Student: The target is 2,4-dihydroxyhept-2-ene-1,7-dioic acid aldolase from Alphaproteobacteria: MNRLITRGAVTTPTASRYLTQLCKHFAHKIPVEYGANSGRADFPGGSCHFDADDATLSLRLEADSEQSLQHIKAVVEDHLVRFGWRESLNITWESR

The starting nanobody, numbered sequentially, is: EVQLVESGGGLVQPGGSLRLSCAASGFTISDYYMSWVRQAPGKGLEWIGRIYFRGITLYNPSLKSLVTISRDNSKNTLYLQMNSLRAEDTATYYCARNDELTPDFDYWGQGTTVTVSS

Backbone model:
Amino acid sequence: MNRLITRGAVTTPTASRYLTQLCKHFAHKIPVEYGANSGRADFPGGSCHFDADDATLSLRLEADSEQSLQHIKAVVEDHLVRFGWRESLNITWESR
Amino acid sequence: EVQLVESGGGLVQPGGSLRLSCAASGFTISDYYMSWVRQAPGKGLEWIGRIYFRGITLYNPSLKSLVTISRDNSKNTLYLQMNSLRAEDTATYYCARNDELTPDFDYWGQGTTVTVSS
Repeated sequence: MNRLITRGAVTTPTASRYLTQLCKHFAHKIPVEYGANSGRADFPGGSCHFDADDATLSLRLEADSEQSLQHIKAVVEDHLVRFGWRESLNITWESR
Repeated sequence: EVQLVESGGGLVQPGGSLRLSCAASGFTISDYYMSWVRQAPGKGLEWIGRIYFRGITLYNPSLKSLVTISRDNSKNTLYLQMNSLRAEDTATYYCARNDELTPDFDYWGQGTTVTVSS
């Protein structure tokens, strides 16, 4: 089984706030560890690592299958867009 | 109360197309992840696909070319379009409500039966 990885980024001056919001929300049902500028959420079939600096929220998704990868991607996008409703957030994902 | 009611099943010839509907009540369909699942006679459940908050869809890879999931939020209704149907697509088709973070389904419809036969 191949491990699949993709990376994404969002330009925002409030990256640490979004990181905290995402991690707090996910922690309701899945294992999460986080601080102000980094975090990790463990989803069924994979994980998402978060890194925040003063300009960028960086995302690194790992998954055991393409289906799991796309699922985690969709979940993270859904919640980030909802939390960032006041901004027009655009997540740029690298091609694999 | 939460209810999911599927409709649109019936008899269809091989190569035909069919659109199934799932009318939801007791909750707003766009606030949940929603799935279509099927069960052929004598077989286990087979996940077809899921629609996410923003309308992105993911599909079982073996069915991806044959199906399209959509929804109409103003009608609180989920749809499954099936094309190029084959005898092996004969099954009871269910819509189900997903949890957003786990693979669990908390509500199911009663199902609608599709029979593909000449």

All structures and outcomes here are computed predictions, untested by experiment.

Should I prioritize F53Q? The binder's Phe53, in CDR2, rests against target Asp78, His79 and Arg82.

Tutor: No, predicted binding falls sharply, and the variant finds no reliable pose. Glutamine probably cannot replace the ring's broad contact with that helix.

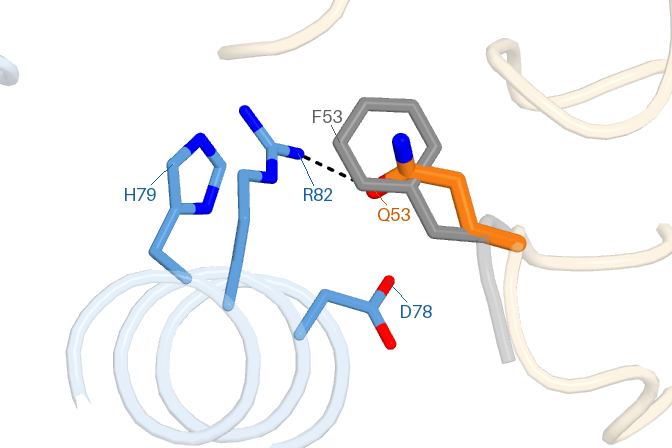
F53Q near target Asp78, His79 and Arg82, with the old side chain gray, the new orange and target residues blue. Here and below, any dashes link polar atoms that lie close in one sampled model; the text follows the consensus of the predictions, so the two can differ.

Student: How is binding affected by F53V/E100Y/L101T? Besides Phe53, this changes CDR3's Glu100, which hydrogen-bonds to target His25 and His79, and Leu101, which touches target Phe26 and Lys29.

Tutor: Very negatively, in the prediction. No dependable pose emerges, and the three swaps cannot be judged separately.

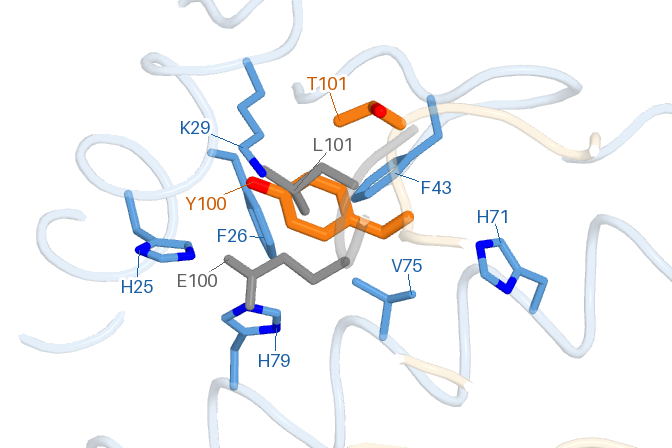
E100Y and L101T near target His25, Phe26, Lys29 and His79.

Student: Would ordering L101I, at that same contact with target Phe26 and Lys29, give me a better binder?

Tutor: Yes, a better one is predicted, and it becomes the working design. Ile101 keeps both contacts, adds target His25, Ile30 and Phe43, and makes a backbone hydrogen bond to His71. Isoleucine branches nearer the backbone, which seems to suit this largely hydrophobic patch, although binder Arg54 and Glu100 each lose a hydrogen bond.

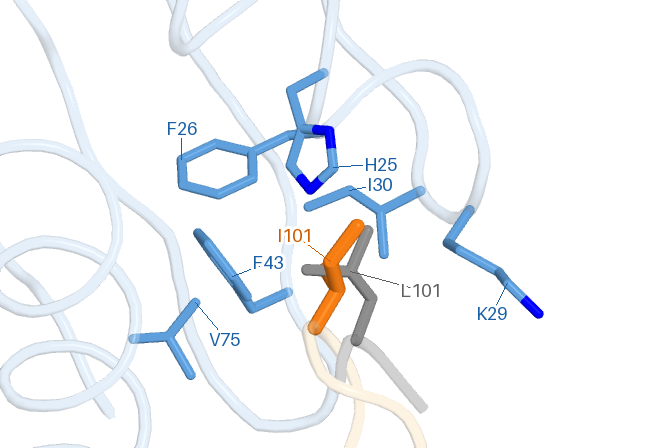
L101I among target His25, Phe26, Lys29, Ile30 and Phe43.

Student: Could L58I weaken the interaction? Leu58, in CDR2, now lies against target Gln67 and Gln70.

Tutor: Unlikely; predicted binding stays similar, and the working design keeps leucine. Ile58 touches only Gln70, suggesting that the Gln67 contact matters little.

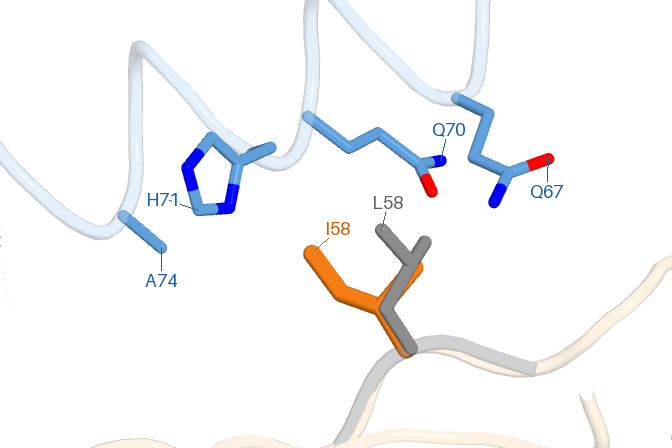
L58I beside target Gln67, Gln70 and His71.

Student: Should I prioritize F53E? Phe53 currently leans on target Asp78 and Arg82, with a backbone hydrogen bond to Asp78.

Tutor: No, predicted binding falls. Glu53 forms a salt bridge with Arg82 but brings its negative charge close to Asp78. That repulsion and the missing ring probably outweigh the gain.

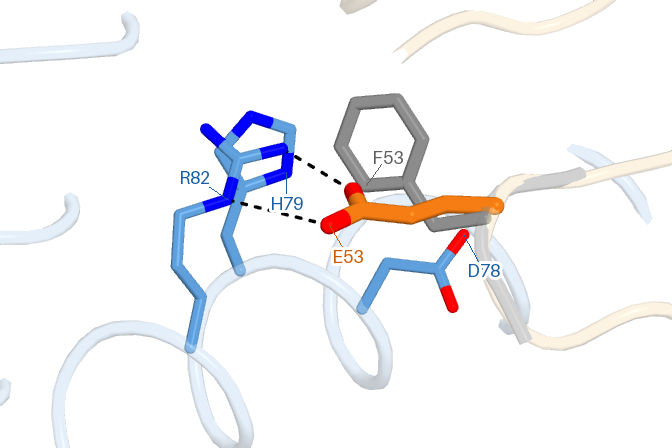
F53E beside target Asp78, His79 and Arg82.

Student: How is binding affected by F53Y, which adds a hydroxyl to that same ring?

Tutor: Negatively, according to the prediction. Tyr53 retains phenylalanine's contacts with target Asp78 and Arg82, so these don't explain the drop.

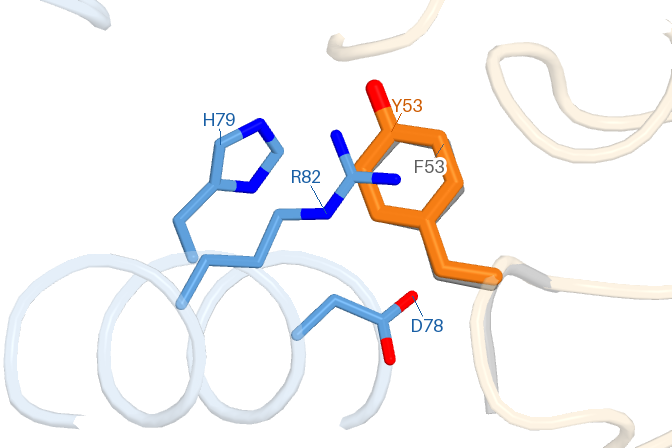
F53Y beside target Asp78, His79 and Arg82.

Student: Would Y33N/Y52H/L58I give me a better binder? Tyr33, in CDR1, touches target Val75 and hydrogen-bonds to Asp78. Tyr52, in CDR2, touches target Ala74 and hydrogen-bonds to His71.

Tutor: No, a far worse one is predicted, with no convincing placement on the target. Shrinking both tyrosines may remove too much packing, though this variant cannot apportion the loss.

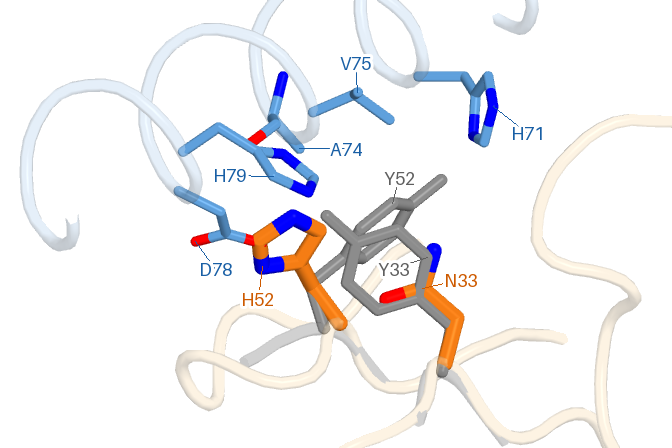
Y52H and Y33N, overlaid on the earlier design's pose, near target His71, Ala74, Val75 and Asp78.

Student: Could E100D weaken the interaction? Glu100 now hydrogen-bonds to target His25 and rests against His79.

Tutor: Unlikely; it is expected to strengthen it, and it joins the working design. Asp100 hydrogen-bonds to both histidines. The shorter side chain probably positions the same charge better between them.

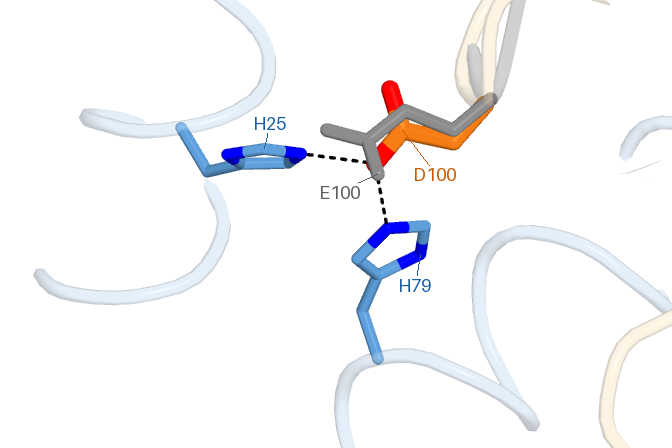
E100D with target His25 and His79.

Student: Should I prioritize F53W/I56T/L58I, all in CDR2? Phe53 meets target Asp78 and Arg82, Ile56 grazes target Glu77, and Leu58 now touches target Gln70 and His71.

Tutor: There's no particular reason to; predicted binding is about the same, so the working design stands. Trp53 adds target His79, Thr56 has no lasting contact, and Ile58 loses His71. Binder Ser30 also loses its backbone hydrogen bond to Arg82, so gains and losses may cancel.

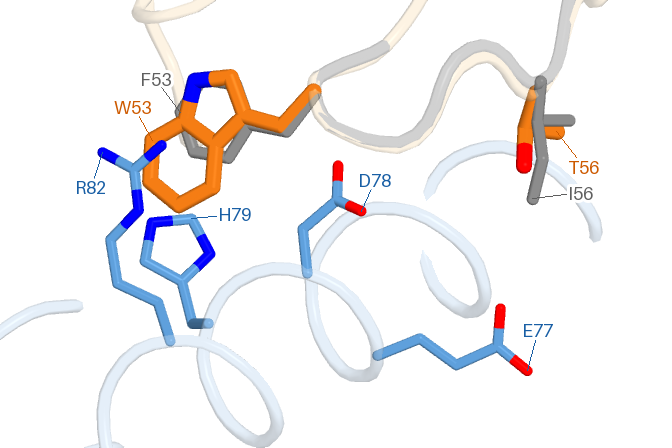
F53W and I56T near target Glu77, Asp78, His79 and Arg82.

Student: How is binding affected by I29L/F53W/L58I? The binder's Ile29, in CDR1, has no regular contact with the target.

Tutor: It isn't, really, as modelled, and nothing carries forward. Leu29 makes no consistent contact either, while Trp53 and Ile58 repeat the previous trade.

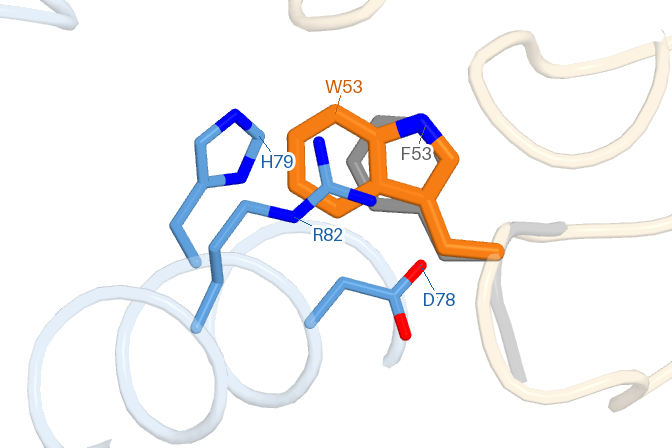
F53W beside target Asp78, His79 and Arg82.

Student: Would ordering F53W/I56T/N98D give me a better binder? Asn98, in CDR3, has no lasting target contact.

Tutor: Yes, predicted binding improves, and all three swaps enter the working design. Trp53 again reaches target His79, while Thr56 and Asp98 have no stable target partner. Binder Asp104 gains a salt bridge to target Lys29, and Leu58 regains target Gln67, though the Ser30 bond and some packing against target Phe43 and Pro44 go. Asp98 may help indirectly, by making the loop near Lys29 more negative, but no variant tests it alone.

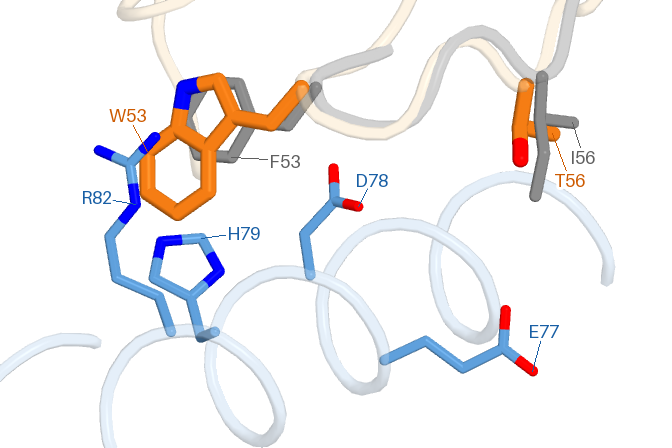
F53W and I56T near target Glu77, Asp78, His79 and Arg82.

Student: Could Y33F weaken the interaction? Tyr33 sits against target Val75 and Asp78, hydrogen-bonding to the latter.

Tutor: Unlikely; binding is expected to stay similar, and tyrosine stays. Phe33 keeps only the Val75 contact, so the hydroxyl appears dispensable.

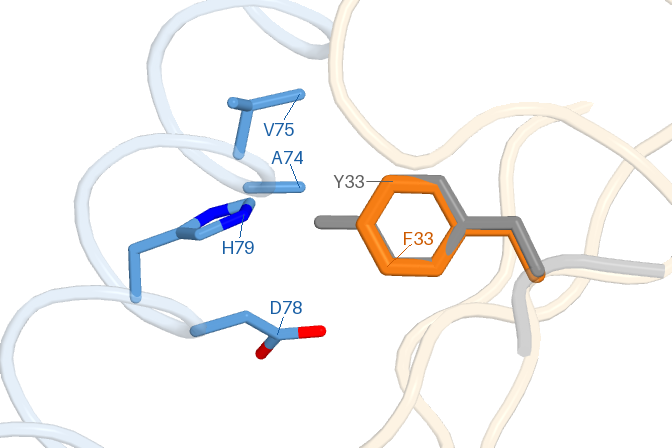
Y33F beside target Val75 and Asp78.

Student: Should I prioritize W53L/L58R/D100N? Trp53 covers target Asp78, His79 and Arg82; Leu58 meets target Gln67, Gln70 and His71; and Asp100 bonds to target His25 and His79.

Tutor: No, predicted binding falls steeply. Leu53 loses His79, Arg58 keeps only Gln70, and Asn100 loses both hydrogen bonds. Binder Asp104 also loses its salt bridge. Removing the ring and the acid could both matter, but their effects are entangled.

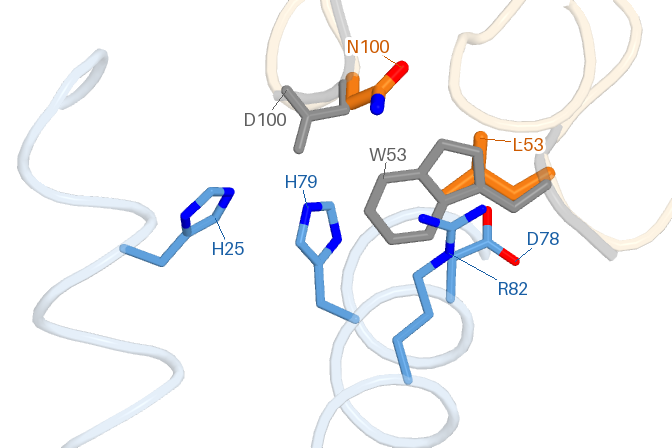
W53L and D100N near target His25, Asp78, His79 and Arg82.

Student: How is binding affected by Y52A? Tyr52 lies against target His71 and Ala74 and hydrogen-bonds to the histidine.

Tutor: Predicted binding suffers badly. Ala52 merely brushes target Asp78, and neighbouring contacts go too, including binder Tyr33's with Val75 and binder Arg54's salt bridge to Glu77. A new bridge from binder Arg50 to Asp78 doesn't compensate. The tyrosine probably helps seat the surrounding loops on the target helix.

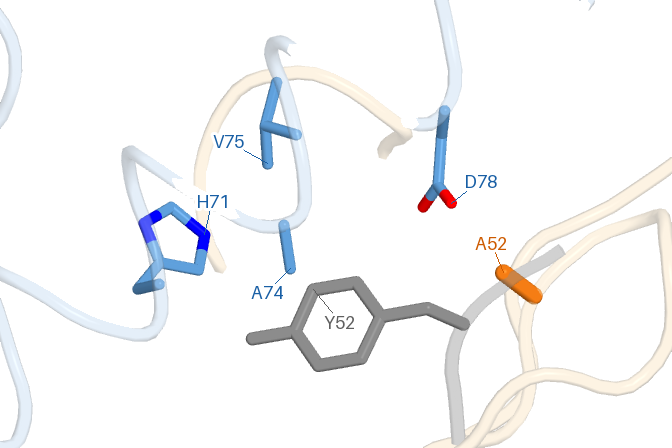
Y52A near target His71, Ala74, Val75 and Asp78.

Student: Would W53R, replacing the ring over target Asp78, His79 and Arg82, give me a better binder?

Tutor: No, a worse one is predicted. Arg53 forms a salt bridge with Asp78 but sits near the positive Arg82, and binder Asp100 loses its bond to target His25. This mirrors glutamate: either charge seems to meet both a partner and a repelling neighbour.

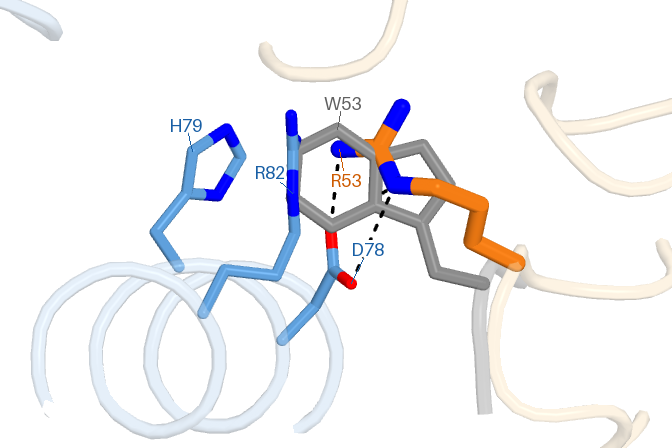
W53R beside target Asp78, His79 and Arg82.

Student: Could D31S weaken the interaction? Asp31, in CDR1, forms a salt bridge with target Arg82.

Tutor: Unlikely; modelled binding stays similar, and the working design keeps aspartate. Ser31 makes no persistent contact, so the bridge seems to contribute little, perhaps because water competes for both charges.

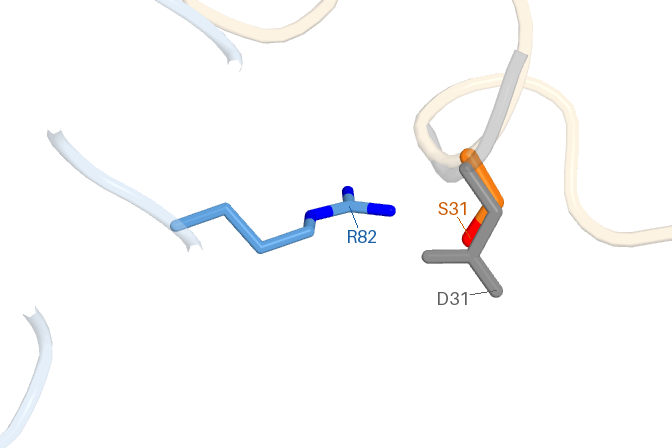
D31S beside target Arg82.

Student: Should I prioritize W53T, putting a small polar residue where tryptophan spans target Asp78, His79 and Arg82?

Tutor: No, predicted binding drops greatly. Thr53 hydrogen-bonds to Asp78 but loses the ring's packing, and binder Tyr33, Arg54 and Asp100 each lose a contact. Threonine is probably too small to cover this surface.

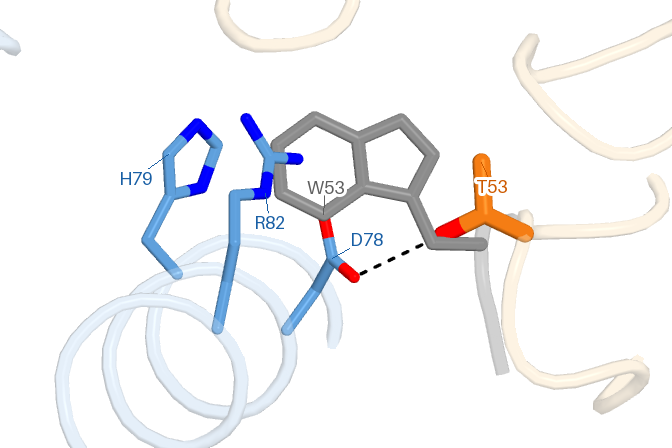
W53T beside target Asp78, His79 and Arg82.

Student: Which design comes out best overall?

Tutor: The one carrying F53W/I56T/N98D/E100D/L101I, which has a confidently modelled interface and is predicted to bind far better than the start: EVQLVESGGGLVQPGGSLRLSCAASGFTISDYYMSWVRQAPGKGLEWIGRIYWRGTTLYNPSLKSLVTISRDNSKNTLYLQMNSLRAEDTATYYCARDDDITPDFDYWGQGTTVTVSS

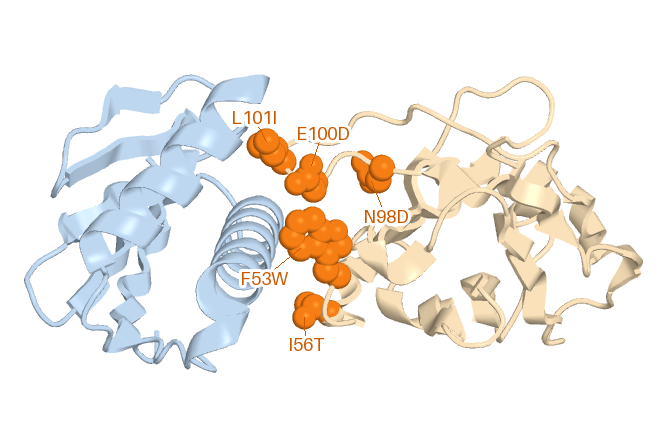
The final complex, with the target pale blue, the binder pale orange and side chains that differ from the start as orange spheres.

Student: What does this target want from a binder?

Tutor: The predictions favor aromatic rings against the target helix running through His71, Asp78 and Arg82: tyrosine at binder position 52, and phenylalanine or tryptophan at 53. In CDR3, they favor the short acid Asp100 between target His25 and His79, and the branched, hydrophobic Ile101 against target Phe26 and Ile30. Acidic residues around target Lys29 may help too, though that evidence is less direct.

They tolerate serine at binder position 31, phenylalanine at 33 and isoleucine at 58, so not every salt bridge or hydrogen bond needs preserving. They disfavor cutting Tyr52 down to alanine, and placing a charged or polar side chain at 53, even tyrosine.